# Mutating a nanobody against an OmpA family protein

The target is an OmpA family protein from Alteromonadales.

Target sequence: MNHLTETSSVLNFYPQAQAKVVGHTDSTGSALYNQNLSEHRAQAVVNKLIELGATPTQLEWKGEGESQPVADNNTAEGRAKNRRVEITIPSFQHQE

Starting nanobody, numbered sequentially along the chain: EVQLVESGGGLVQAGGSLRLSCVASGISFLPPLMAWYRQPPGNERDWVATILNENLHYADSVKGRFTVSRDNAKNTLYLQMNSLEPEDTATYYCWDHSHRIWGQGTLVTVSS

Predicted structure:
């Protein structure tokens, strides 16, 4: 069972739960371009969650662009780690 | 202030069609994620359809009969309802995900 299927199942089992989907980029390109890209990455994940049965009222998304790196943007490996989408359920102690 | 106003509901015979409109005011463009829900008499509000950008999703009970579309020039979300059944009787609401708001609803009654 992949993470998105599991997330959708948790949201359906707990109607009060909310999932936050946050998109990120590496530092390549302009901040404006990366803001838009991170938003669209998050939206793609939200769309997949809805396809898997999650209810739109339980979902949020946000793009952080390049502003929240978790690795070194000066290396290819670091940039790959920064290009990510994170999913959390703040009301519950679930690992994405 | 962002507001949603649904219209287009009414009384229709089974097998008929209606088009619902949801006009958004207080914003320049429709948000990327919007949805239609309905509340049958005496029941809870049920999901009907979702549009996220170009992606459309429908509840199984309405697939092939209902179509969501948007007209960004009019800031309006539509729900085209065909082949209506008495079980489709409900108050229909549109939902704006970005602002977490509902419209006031429009009543659809399908008589057999």
């Amino acid at each position: 069972m992949n993470h998105l299927t599991e997330t959708s199942s948790v949201l359906n089992f707990y109607p009060q739960a909310q999932a936050k989907v946050v998109g990120h980029t590496d530092s390549t390109g302009s901040a404006l371009y990366n803001q838009n890209l991170s938003e669209h990455r998050a939206q793609a994940v939200v769309n997949k969650l809805i396809e898997l049965g999650a209810t739109p009222t339980q979902l949020e998304w946000k793009g952080e662009g390049e502003s929240q790196p978790v690795a070194d943007n000066n290396t290819a490996e670091g940039r790959a780690k920064n290009r990510r989408v994170e999913i959390t359920i703040p009301s519950f102690q679930h690992q994405e | 202030e962002v507001q949603l106003v649904e219209s287009g509901g009414g009384l229709v015979q089974a097998g008929g069609s209606l088009r619902l409109s949801c006009v958004a005011s207080g914003i320049s463009f429709l948000p990327p994620l919007m949805a239609w829900y309905r509340q049958p008499p005496g029941n809870e509000r049920d999901w009907v359809a979702t549009i996220l950008n170009e992606n459309l999703h429908y509840a199984d009970s309405v697939k092939g009969r209902f179509t969501v579309s948007r007209d960004n020039a009019k800031n309006t979300l539509y729900l085209q309802m065909n082949s209506l059944e008495p079980e489709d009787t409900a108050t229909y609401y549109c939902w704006d995900h970005s602002h977490r708001i509902w419209g006031q609803g429009t009543l659809v009654t399908v008589s057999s």

All structures and changes in binding described here come from computation, not measurement.

## Trial 1: H99R

Predicted affinity after H99R stands below that of the parent sequence, the best design so far. Position 99 lies in the binder's CDR3, where neither histidine nor the longer, positively charged arginine touches the target consistently. The contacts do not explain the loss, and His99 stays.

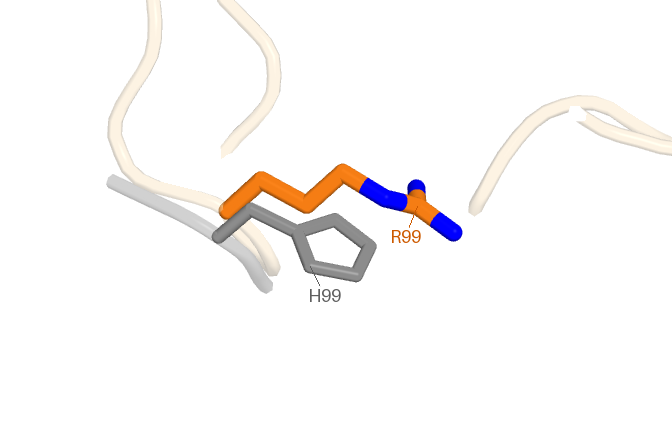
H99R, with the old side chain in gray and the new in orange; target residues, blue in the close-ups, are too distant to appear here. Throughout, dashed lines are the polar contacts of just the one model drawn; the text follows the consensus of the predictions, so the two can differ.

## Trial 2: W95F

If W95F were made, binding would probably be severely compromised. The binder's Trp95, in CDR3, rests against target Thr57, whereas the phenylalanine variant has no reliable modelled placement on the target. Phenylalanine is also aromatic, so the larger surface of tryptophan's indole may be what matters.

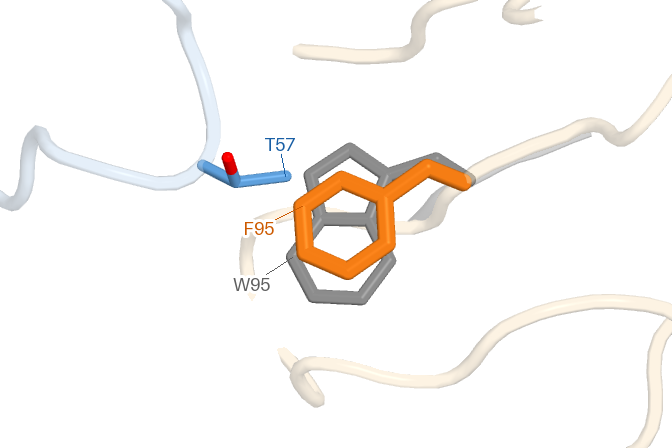
W95F beside target Thr57.

## Trial 3: H57F

The binding outlook for H57F is likely strongly negative. The binder's His57, in CDR2, hydrogen-bonds to Asn47 and lies against Ile50 and Glu51 on a target helix. Phenylalanine keeps a flat ring but cannot form that bond, which may be why no dependable complex emerges.

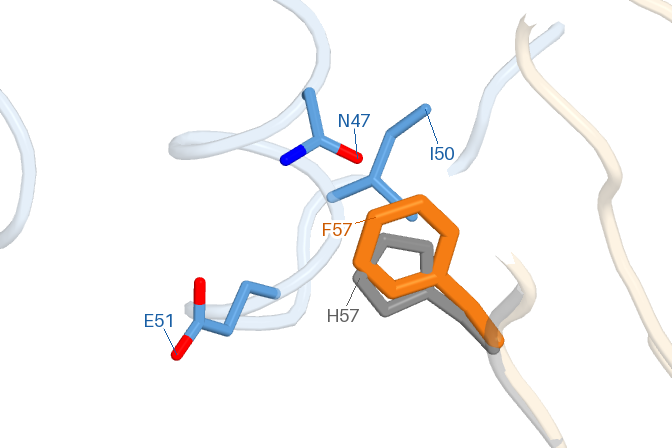
H57F, superimposed on the parent's pose, with target Asn47, Ile50 and Glu51.

## Trial 4: L52P

For this binder, L52P is predicted to hinder binding greatly. Leu52, in CDR2, covers target Val46 and Asn47 on the same helix. Proline has less reach, lacks a backbone NH and restricts the chain, so it could both remove that cover and distort the loop. The variant's docking is uncertain.

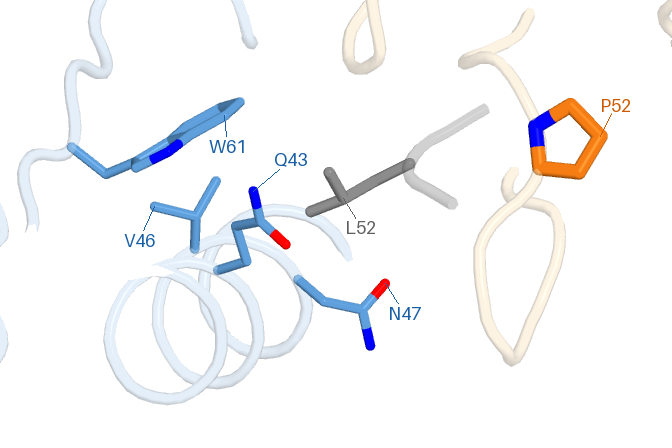
L52P, superimposed on the parent's pose, with target Gln43, Val46, Asn47 and Trp61.

## Trial 5: L33S

The L33S variant is expected to bind the target far worse. The binder's Leu33, in CDR1, meets target Pro56 and Trp61, whose rings suit a nonpolar partner. Small, polar serine would probably leave this patch poorly filled, and the variant finds no convincing position on the target.

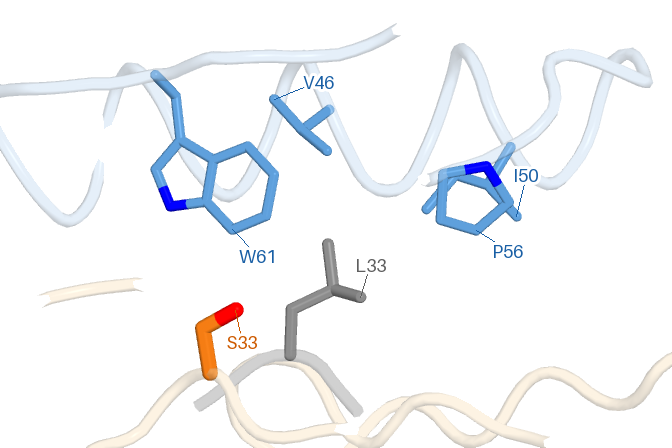
L33S with target Val46, Ile50, Pro56 and Trp61.

## Trial 6: L33F

Predicted affinity after L33F stands far below that of the parent sequence. Phenylalanine offers target Pro56 and Trp61 a nonpolar partner, as leucine does, yet the complex cannot be modelled with confidence. Together with the serine result, this suggests that the site selects for size and shape as well as hydrophobicity.

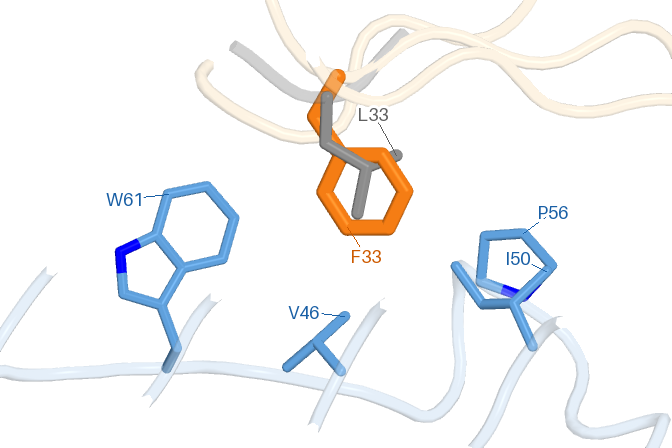
L33F with target Val46, Ile50, Pro56 and Trp61.

## Trial 7: P32L

If P32L were made, binding would probably be badly compromised. The binder's Pro32, in CDR1, sits against Trp61 on a target strand, and no trustworthy arrangement emerges with leucine. Proline's ring fits well against aromatic faces and also stiffens the backbone, and either property could be what leucine lacks.

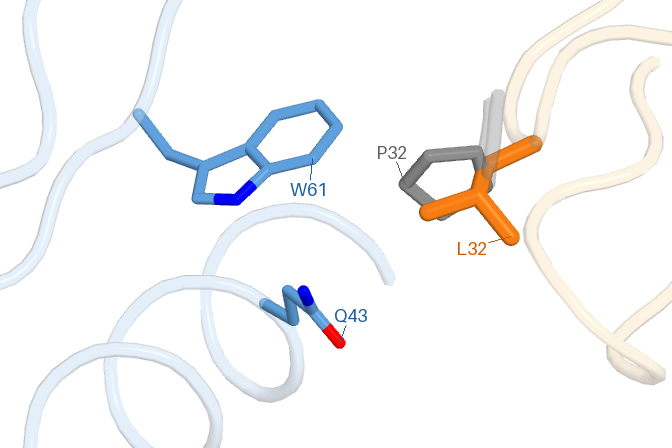
P32L with target Gln43 and Trp61.

## Trial 8: W95S

For W95S, the binding outlook is likely very negative. Serine removes nearly all of the side chain that lies against target Thr57, and the variant's placement is unresolved. As with phenylalanine, lost bulk is a plausible cause. The starting design remains the parent sequence.

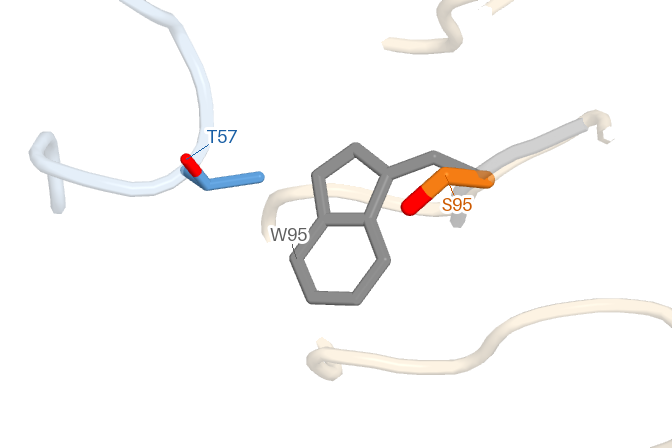
W95S, superimposed on the parent's pose, beside target Thr57.

## Trial 9: S98R

In this binder, S98R is predicted to help binding. Neither serine nor arginine at this CDR3 position keeps a contact with the target, but contacts shift elsewhere. The binder's framework residue Tyr37 goes from simply touching target Thr55 to hydrogen-bonding with it, while binder His97 loses its close packing with target Leu59.

The benefit may be indirect, perhaps a small adjustment in how the nanobody sits, though the contacts do not establish this. S98R is carried forward into the parent sequence.

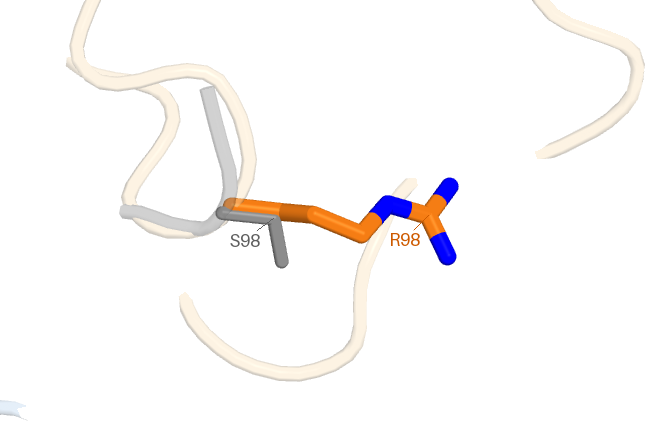
S98R, with no target residue near enough to be drawn.

## Trial 10: H97N

The H97N variant is expected to bind the target better. The binder's His97, in CDR3, hydrogen-bonds to the backbone of target Leu59 and leans on Trp61. Asparagine keeps the Leu59 bond and adds hydrogen bonds to the Pro56 backbone and to Trp61. Its compact amide can donate and accept at once, which probably suits the polar groups exposed where the target's short helix runs into a strand.

Elsewhere, binder Leu52 gains contact with target Gln43, and binder Arg100 forms a hydrogen bond to target Gln18. Binder Leu33 loses touch with target Trp61, as does binder Trp95 with target Pro56. The parent sequence now carries S98R+H97N.

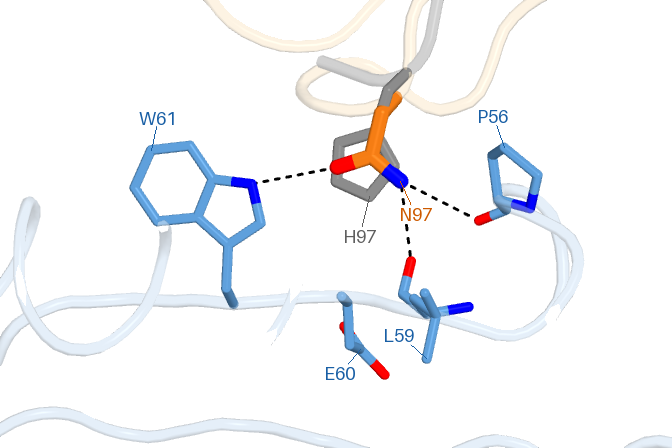
H97N with target Pro56, Leu59, Glu60 and Trp61.

## Trial 11: H57Y

Predicted affinity after H57Y stands far below that of the parent sequence. Tyrosine can hydrogen-bond, but its hydroxyl lies farther out than histidine's nitrogens, and no reliable complex is obtained. With both phenylalanine and tyrosine disfavored, the surface formed by target Asn47, Ile50 and Glu51 appears to prefer a small polar ring.

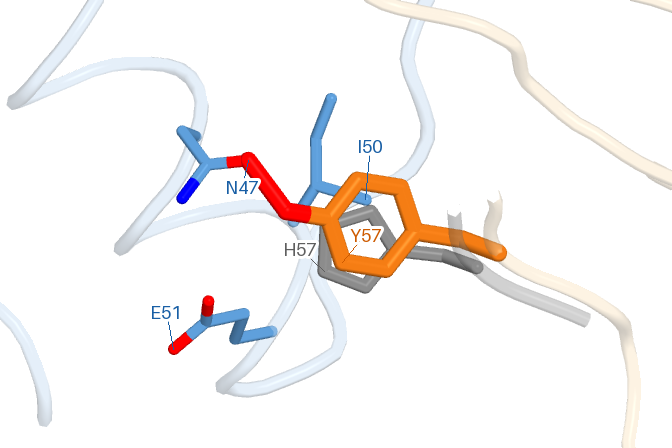
H57Y with target Asn47, Ile50 and Glu51.

## Trial 12: W95L

If W95L were made, binding would probably be heavily compromised. Leucine is nonpolar but lacks the broad face that tryptophan presents to target Thr57, and the variant has no well-defined docking. Hydrophobicity alone seems insufficient here.

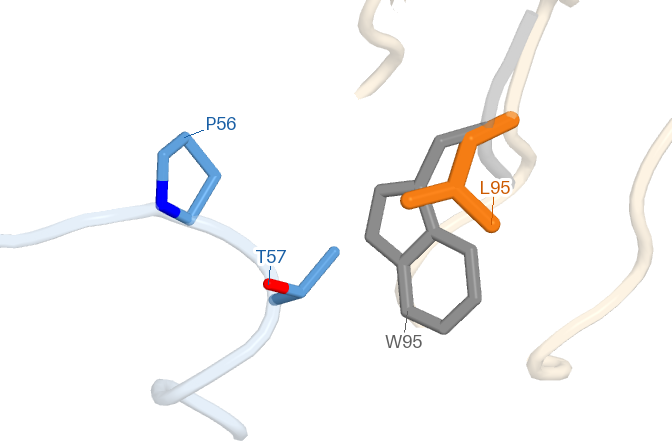
W95L with target Pro56 and Thr57.

## Trial 13: W95I

The binding outlook with W95I is likely strongly negative. Isoleucine branches close to the backbone and has much less reach toward target Thr57 than tryptophan, and its complex is also uncertain. Aromatic, polar and aliphatic replacements all fare poorly, suggesting that the full indole is needed, whether to meet the target or to support the binder's own loop.

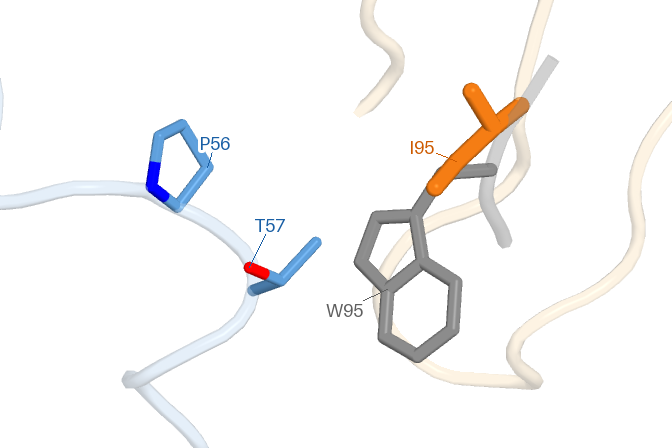
W95I with target Pro56 and Thr57.

## Trial 14: R98I

For this binder, R98I is predicted to be roughly binding-neutral. Arg98 has no lasting contact with the target, while isoleucine reaches target Trp61, so an added contact need not bring an advantage. Because an uncharged residue does about as well, positive charge is unlikely to be essential at this position. The parent sequence keeps Arg98.

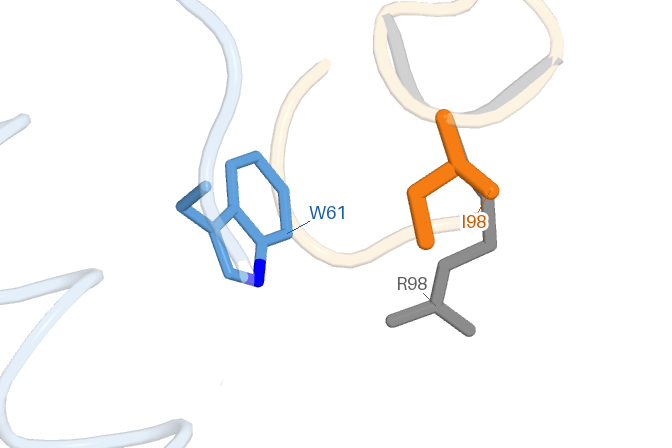
R98I beside target Trp61.

## Trial 15: L33Q

The L33Q variant is expected to bind the target far worse. In the current parent, Leu33 lies against target Pro56. Glutamine is close to leucine in size but would bring a polar amide to that nonpolar ring, and it yields no credible binding arrangement. Across serine, phenylalanine and glutamine, the inference is that both leucine's shape and its nonpolar character count.

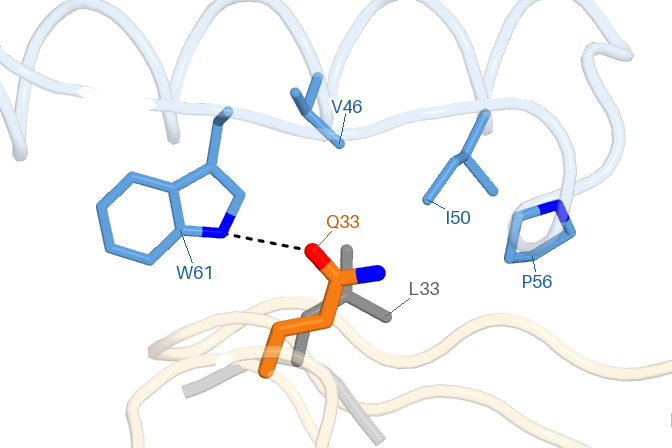
L33Q with target Val46, Ile50, Pro56 and Trp61.

## Trial 16: P32S

Predicted affinity after P32S stands far below that of the parent sequence. Serine gives up the ring that meets target Trp61 and frees the CDR1 backbone, and the variant cannot be placed dependably. Since a small polar residue fares as poorly as leucine, excess bulk alone is unlikely to explain this position's sensitivity.

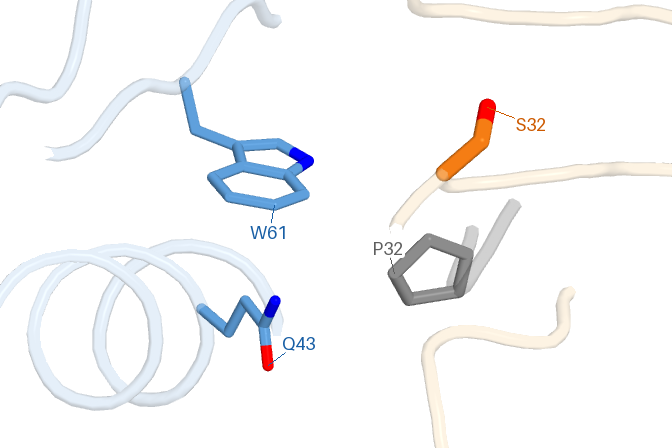
P32S with target Gln43 and Trp61.

## Trial 17: P32H

If P32H were made, binding would probably be greatly compromised. Histidine touches target Trp61 just as proline does, but the neighboring binder residue Leu33 loses its contact with target Pro56. Reaching Trp61 is thus not enough, and proline may also hold CDR1 in a shape that positions its neighbors.

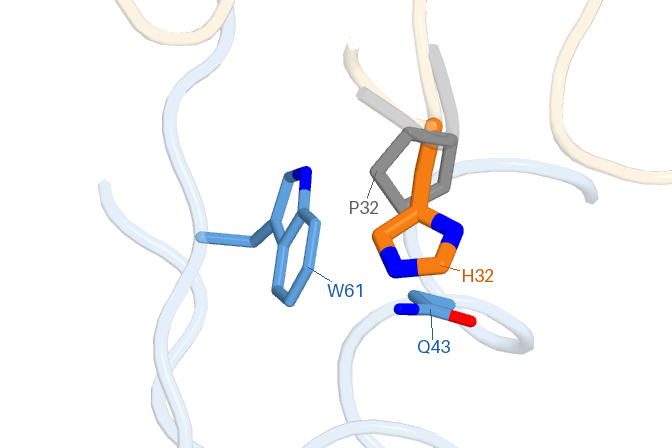
P32H with target Gln43 and Trp61.

## Trial 18: P32I

The binding outlook for P32I is likely negative, though less so than for the other replacements here. Isoleucine contacts target Gln43 instead of Trp61. In CDR2, binder Leu52 loses its contact with Gln43, and binder Asn53 loses its hydrogen bond to the same residue. Isoleucine may be intruding on their space, which again suggests that compact, rigid proline fits best. Pro32 stays.

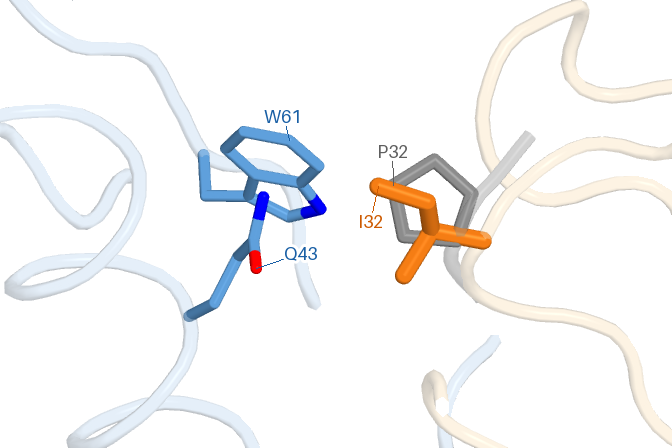
P32I with target Gln43 and Trp61.

## The resulting design

The best design overall carries S98R+H97N. It is predicted to bind far better than the starting nanobody, with moderate confidence in the modelled interface.

Final sequence: EVQLVESGGGLVQAGGSLRLSCVASGISFLPPLMAWYRQPPGNERDWVATILNENLHYADSVKGRFTVSRDNAKNTLYLQMNSLEPEDTATYYCWDNRHRIWGQGTLVTVSS

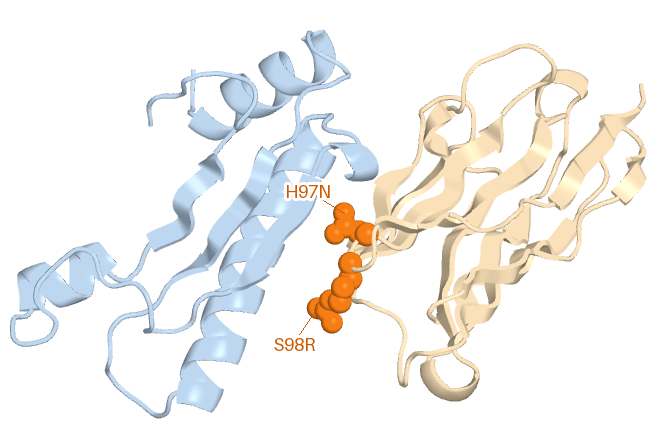
The final complex, with the target in pale blue, the binder in pale orange and the side chains that differ from the start as orange spheres.

## What this target wants from a binder

Along the target helix from Gln43 to Glu51, the predictions favor a CDR2 that mixes nonpolar cover with well-placed hydrogen bonds. Binder Leu52 covers Gln43, Val46 and Asn47, while binder His57 bonds to Asn47 and lies against Ile50 and Glu51. Binder Thr50, Asn53 and Asn55 also meet this helix but are untested.

Around target Pro56, Thr57 and Trp61, the predictions favor closely fitted rings and nonpolar side chains: binder Leu33 at Pro56, Trp95 at Thr57 and Pro32 at Trp61. The binder's Ala35, Tyr37, Trp47 and Trp102, also untested, complete the contacts with the Thr55 to Thr57 stretch.

For the exposed target backbone from Pro56 to Leu59, they favor hydrogen-bonding partners. Asparagine is preferred to histidine at binder position 97, and the untested Arg100 bonds to this backbone and to target Gln18. Binder position 98 has more latitude, with arginine favored over serine and isoleucine about equal to arginine.

The predictions argue against shrinking binder Trp95, replacing Pro32, making Leu33 polar or aromatic, putting proline at 52, placing a larger aromatic ring at 57, or introducing arginine at 99.